The target is the Holliday junction nuclease RuvC from Bacillales: MTTAAKKRNDTARYLGLDLSLSPGLAVIDVKNRIPTLVYAGSVATSTDDNDAVRSSVVESFVASNIYAYRPFDLVLREDFIAGRNKRATQTIFNAWTAADRALHTYGYTVADVKPPLSPTSVKKIITGNGRAEKPEVAEAVRKLLRLPAEYKFAAGYDDSDAAAVVLAWLIRENLIDTKE

The starting design is a minibinder of 75 residues: DDEGRWRPVPVPSVTVIGDDLLVLAFMRFGDRPAFAFVRIRDGKVSLVANFDDDLEEDFRLDDDGRLRVRLRRRR

A model of the two together, with the target as the first chain:
Amino acid sequence: MTTAAKKRNDTARYLGLDLSLSPGLAVIDVKNRIPTLVYAGSVATSTDDNDAVRSSVVESFVASNIYAYRPFDLVLREDFIAGRNKRATQTIFNAWTAADRALHTYGYTVADVKPPLSPTSVKKIITGNGRAEKPEVAEAVRKLLRLPAEYKFAAGYDDSDAAAVVLAWLIRENLIDTKE
Amino acid sequence: DDEGRWRPVPVPSVTVIGDDLLVLAFMRFGDRPAFAFVRIRDGKVSLVANFDDDLEEDFRLDDDGRLRVRLRRRR
């Protein structure tokens, strides 16, 4: 860039996804190794609606945030480890497909990161405790993002979980400073 | 940015599922975009999901079938 372009050219932007039929989404900028929260949010879908309607909500939520905050340098998603609950597995992969439809519409794909960002790995990287509870994860996320003490994540913590995915990857890749 | 006033809503996407017309409503409030997911069924409008927690939205259809919104900042 040879002109007075916006500072975004010096800034890397990351999209983080915690996908379910109650998805969380976070947008984090990194400049000079300092992460800054641009957006964190979640949406609930109604169990009174069929999976097609619920998936359309997820797709629209993801598409809306891509429109609002693009371009992204990387898109990250928490890995999912299927258990014996078939319905739970079905709803997660319904949400994955819905998000992928939104992503591919704008020319994005979820990064194939190695090792995968498992829930246990994210918690361990963010808090030091692979079995940390959601409020503990959210507090660590708030501190890493230098958010005020009164900052409120959603009641279900899906937005902070999405932010945690991005932050865990950034820490593992040594792309941000974790101490002041 | 016209808090409390009815204004037109751009609709970048529309999907039909059963009897529902599902509409992504694009709105501006201040200097940033906001979005909501809206159901139109039997000529009636209802909110399916609000993607912006600090806004209250009222939606209606006018006589020519256009979607209108009224926004207020939530406390």

The site on RuvC is largely helical. It runs from Asp49, in a loop, across Ala52, Val53 and Val57 and the small polar Ser56, Ser60 and Ser64, to Tyr67 and Ala68, with Val43 and Phe61 alongside. The binder covers it with mostly hydrophobic side chains from its β-strands and one loop. All structures and verdicts on binding here come from computation, not experiment. Each variant is made from, and compared with, the baseline, meaning the best design so far.

The first variant has leucine in place of Arg39, a third-strand residue that forms a salt bridge with the target's Asp49. It is predicted to bind worse, and no reliable complex emerges. Leucine cannot pair with a carboxylate, so the lost charge is the likely cause.

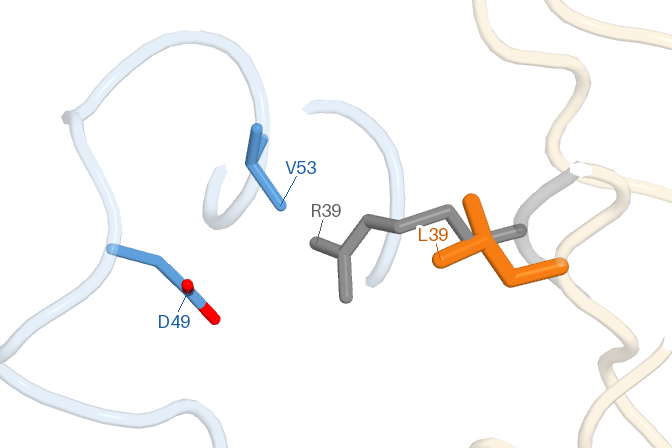
Leucine in place of Arg39 near the target's Asp49 and Val53, with the old side chain gray, the new one orange and target residues blue. Throughout, dashed lines are the polar contacts of just the one model drawn; the text goes by what most predictions agree on, which may be fewer bonds.

On the binder's fourth strand, leucine goes in place of Ala49, which only grazes the target's Val43 and Val57. Predicted binding is worse, and the binder's placement becomes uncertain. There may be too little room here for a larger side chain.

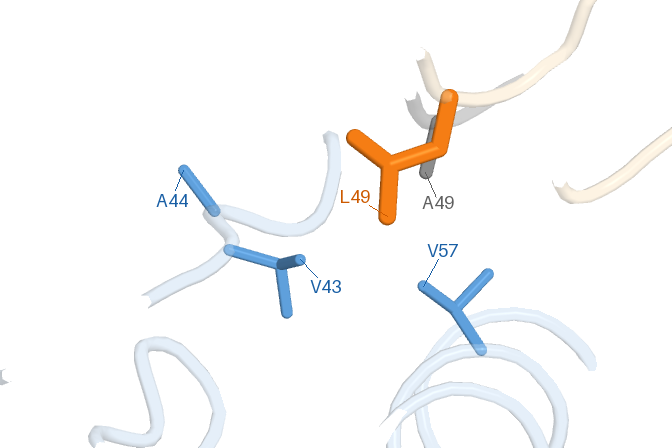
Leucine in place of Ala49, with the target's Val43, Ala44 and Val57.

The next variant pairs tyrosine in place of Phe26, which rests against the target's Tyr67 from the second strand, with isoleucine in place of Arg39, the partner of the target's Asp49. The pair is predicted to bind worse and gives no dependable structure. Losing the salt bridge could be enough to explain this, so the effect of the added hydroxyl is unknown.

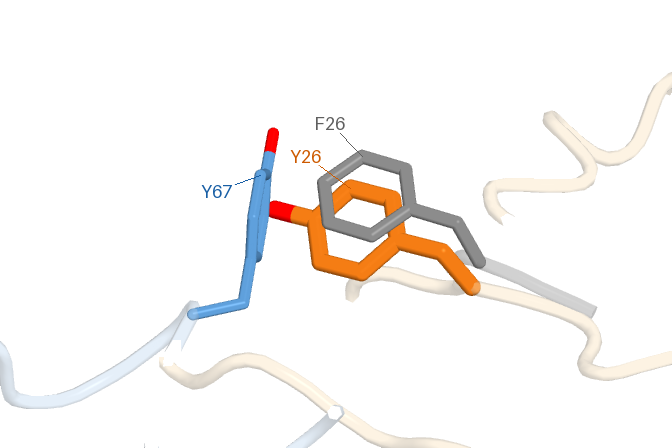
Tyrosine in place of Phe26, beside the target's Tyr67.

Isoleucine in place of Leu22 alters a second-strand contact with the target's Val53. The prediction is for worse binding, with no trustworthy contacts to inspect. Since the two side chains are isomers, shape probably matters here more than hydrophobicity, and branching next to the backbone may fit poorly.

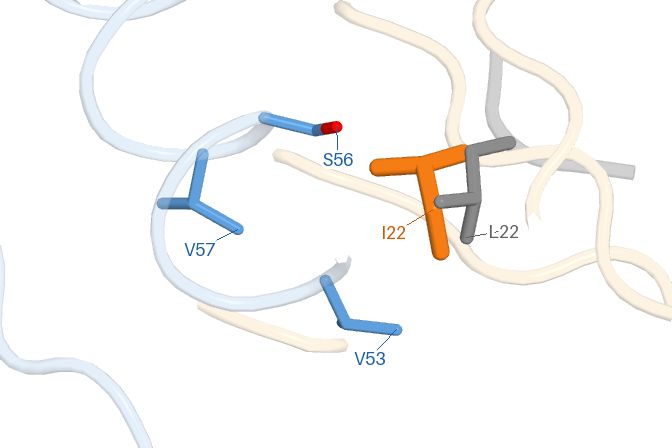
Isoleucine in place of Leu22, with the target's Val53, Ser56 and Val57.

Valine in place of Phe35 removes a third-strand ring that lies against the target's Ser64 and Tyr67. This variant is predicted to bind worse and has no well-defined position on RuvC. The starting design may depend on that packing, which valine neither reproduces nor replaces with a polar interaction.

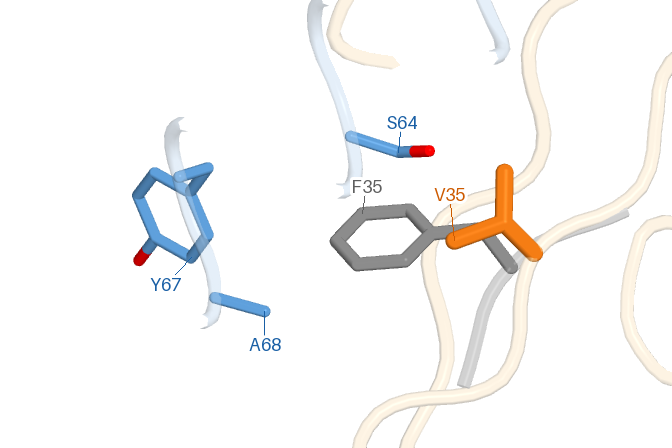
Valine in place of Phe35, with the target's Ser64, Tyr67 and Ala68.

Leucines in place of Phe35 and Phe37 change both that ring and its strand neighbour, which covers the target's Ser56, Val57 and Ser60. Modelled binding is worse, and the complex is unresolved. Smaller side chains may cover the helix less well, but the two effects cannot be separated.

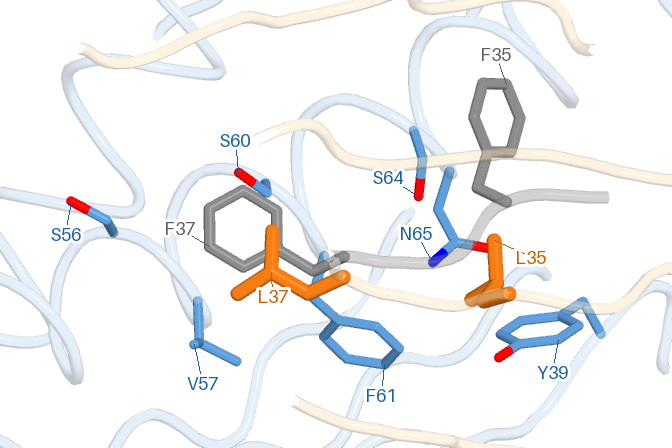
Leucines in place of Phe35 and Phe37, with target residues including Ser56, Val57, Ser60 and Ser64.

Another variant has histidine in place of Phe35, over the target's Ser64 and Tyr67, and lysine in place of Phe51, a loop residue touching the target's Val43, Val57, Ser60, Phe61 and Ser64. It is predicted to bind worse, with no credible arrangement of the two chains. A charge on that largely nonpolar patch is plausibly costly, though the histidine may contribute.

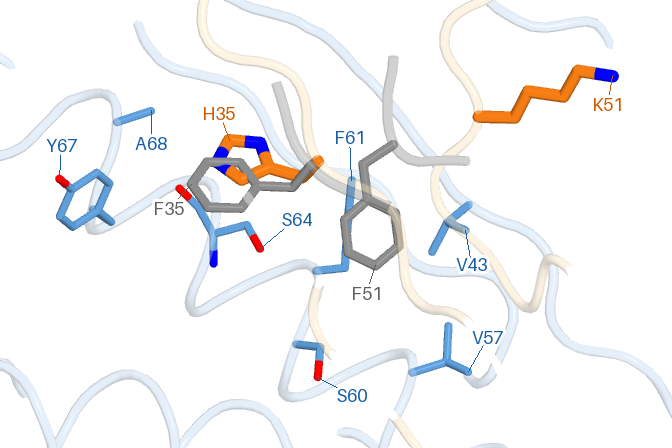
Lysine in place of Phe51 and histidine in place of Phe35, laid onto the baseline's pose near the target's Val43, Phe61, Ser64 and Tyr67.

Histidine in place of Phe35 is then combined with leucine in place of Phe51, changing the same two sets of contacts. Here too predicted binding is worse and the placement unclear. Keeping position 51 hydrophobic is evidently not enough in this pairing, though either substitution could be responsible.

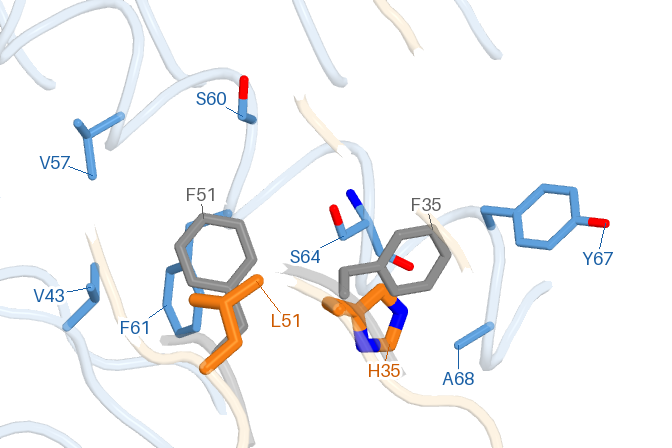
Leucine in place of Phe51 and histidine in place of Phe35, laid onto the baseline's pose near the target's Val43, Val57, Phe61 and Tyr67.

Glutamate in place of Pro10, a first-strand residue with no lasting target contact, comes together with tyrosine in place of Leu22, which touches the target's Val53. This variant is predicted to bind far better and becomes the baseline, carrying both substitutions forward. Tyr22 still meets Val53, and Glu10 has no consistent partner. Elsewhere, the binder's Leu24 gains contact with the target's Ser60, while its Phe51 leaves the target's Ser64. The broad ring may cover Val53 better, and removing a proline may steady the strand, but the modest contact changes do not explain so large a gain, and neither substitution can be credited alone.

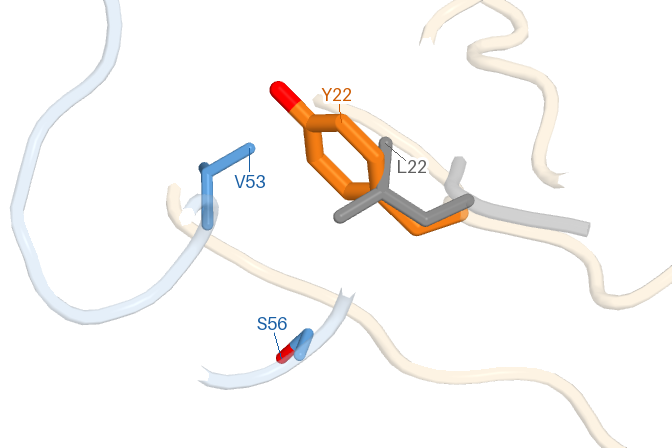
Tyrosine in place of Leu22, with the target's Val53 and Ser56.

On this baseline, serine in place of Phe35 takes away the ring lying on the target's Ser64 and Tyr67. Predicted binding is better, and the serine is kept. Ser35 only brushes Ser64, and the binder's Phe51 regains its contact with that residue. A small hydroxyl-bearing side chain may suit the serine opposite and let its neighbours settle. Valine lacks that hydroxyl, but it was also tried on a different baseline, so the comparison is imperfect.

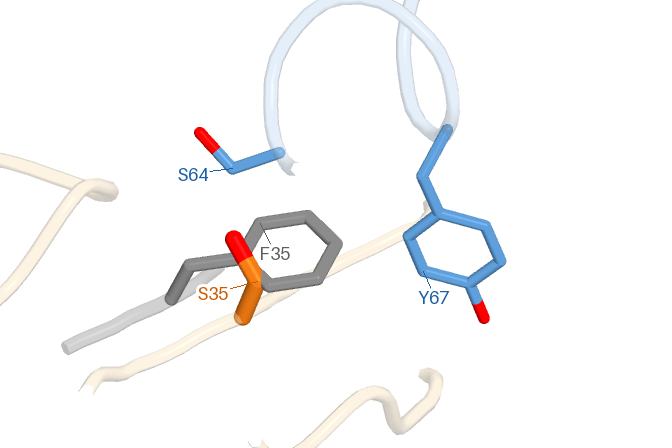
Serine in place of Phe35, with the target's Ser64 and Tyr67.

Leucine in place of Pro12 changes a first-strand residue that scarcely reaches the target's Tyr106. The variant is predicted to bind better and becomes the baseline. Leu12 lies against the target's Ser64 and Tyr67, and the binder's Glu10 now touches Tyr67 and hydrogen-bonds to it. The binder's Leu24 also reaches Ser64, while Phe51 withdraws from it. Leucine probably covers surface that Phe35 once occupied, and it restores a backbone NH that may regularize the strand.

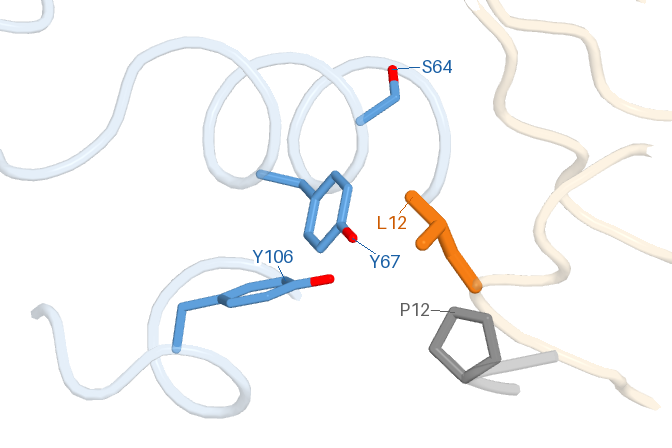
Leucine in place of Pro12, with the target's Ser64, Tyr67 and Tyr106.

Asparagine in place of Phe51 changes the loop residue that now spans the target's Val43, Val57, Ser60 and Phe61. Worse binding is predicted. Of those contacts, Asn51 keeps only Phe61, which suggests that a short polar amide cannot cover this patch as a large nonpolar ring does.

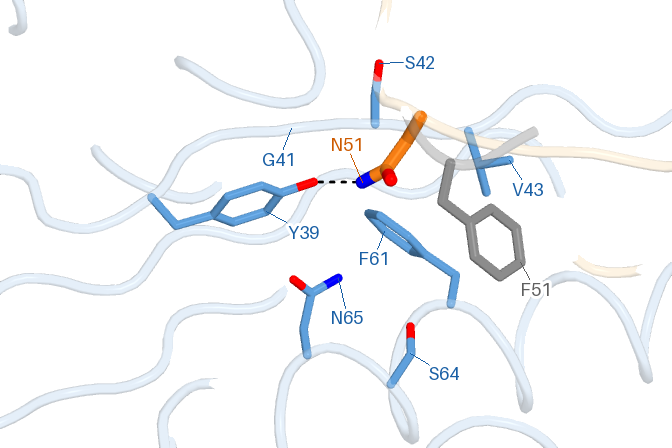
Asparagine in place of Phe51, with target residues including Tyr39, Val43, Phe61 and Ser64.

The next variant has proline in place of Leu12, which contacts the target's Ser64 and Tyr67, and threonine in place of Phe37, which contacts its Ser56, Val57 and Ser60. It is predicted to bind far worse, and no convincing complex forms in the model. Packing is probably lost at two parts of the helix at once, though this variant alone cannot apportion the cost.

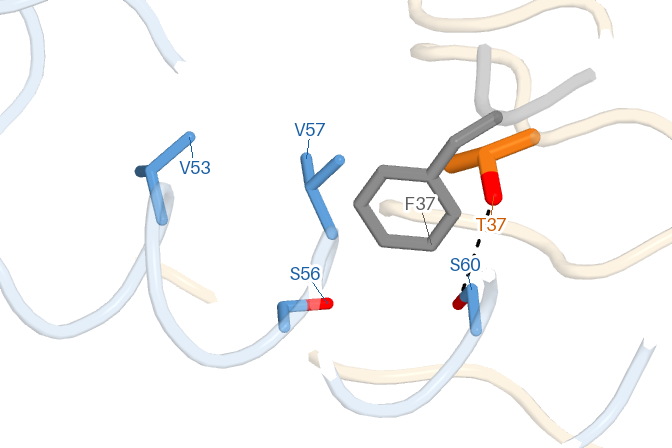
Threonine in place of Phe37 in the double variant, with the target's Val53, Ser56, Val57 and Ser60.

Threonine in place of Phe37 is then made alone, removing the ring from the target's Ser56, Val57 and Ser60. Predicted binding is about the same, and the baseline keeps its phenylalanine. Thr37 makes only glancing contact with Val57 and Ser60, and the binder's Ala49 loses its packing against Val57. The ring thus appears dispensable while Leu12 is present. That implicates Pro12 in the preceding result, perhaps jointly with Thr37, since earlier baselines tolerate that proline alongside Phe37.

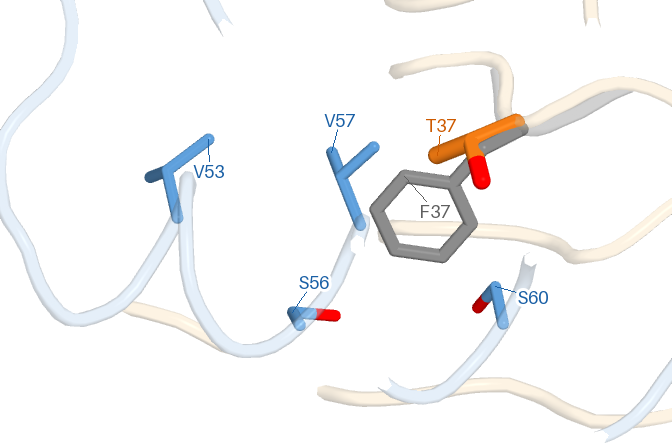
Threonine in place of Phe37 alone, with the target's Val53, Ser56, Val57 and Ser60.

Glycine in place of Leu12, which meets the target's Ser64 and Tyr67, is paired with valine in place of Leu24, which meets its Ser60 and Ser64 from the second strand. The prediction is for far worse binding, with no settled placement. Both substitutions remove hydrophobic bulk around Ser64, and glycine may also loosen the strand, but their separate shares are unknown.

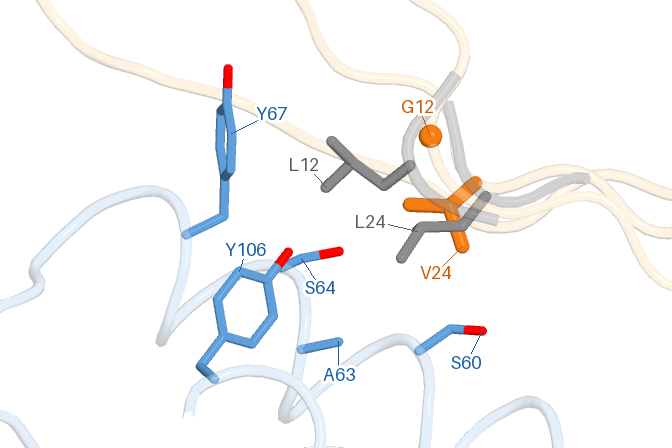
Glycine in place of Leu12 and valine in place of Leu24, with the target's Ser60, Ala63, Ser64, Tyr67 and Tyr106.

The best design overall carries Glu10, Leu12, Tyr22 and Ser35, and is predicted to bind far better than the start. Its interface is modelled with confidence and includes a hydrogen bond from Ser35 to the target's Ser64.

Its sequence is: DDEGRWRPVEVLSVTVIGDDLYVLAFMRFGDRPASAFVRIRDGKVSLVANFDDDLEEDFRLDDDGRLRVRLRRRR

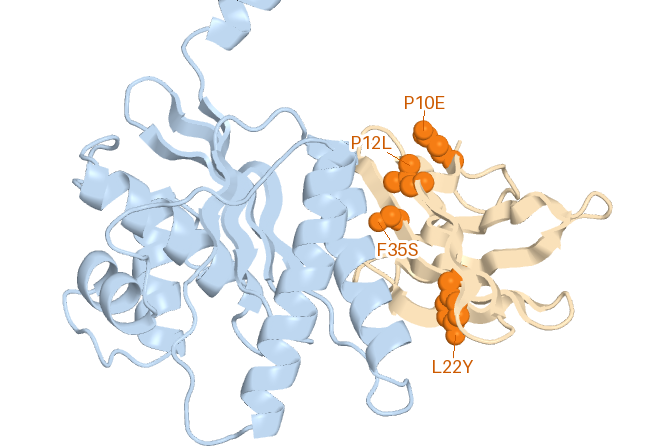
The whole final complex, with the target pale blue, the binder pale orange and the side chains that differ from the start as orange spheres.

Against this site, the predictions favor a mostly hydrophobic sheet with a few well-placed polar groups. At one end, the binder's Arg39 pairs with the target's Asp49, while Ile17 and Tyr22 cover the surface around the target's Val53. In the middle, they favor leucines at binder positions 12 and 24 and a small hydrogen-bonding serine at 35, all around the target's Ser64, with a large nonpolar ring at 51 over the target's Val43, Val57 and Phe61. At the other end, the binder's Glu10, Leu12 and Phe26 gather on the target's Tyr67. Binder position 37 accepts phenylalanine or threonine when Leu12 is present, and the support for Glu10 and Tyr22 is for the two together. In the binder, the predictions disfavor removing the charge at 39, enlarging Ala49 to leucine, isoleucine at 22, a short polar residue at 51, proline at 12, trimming Leu12 and Leu24 together and, at least in the starting design, valine at 35.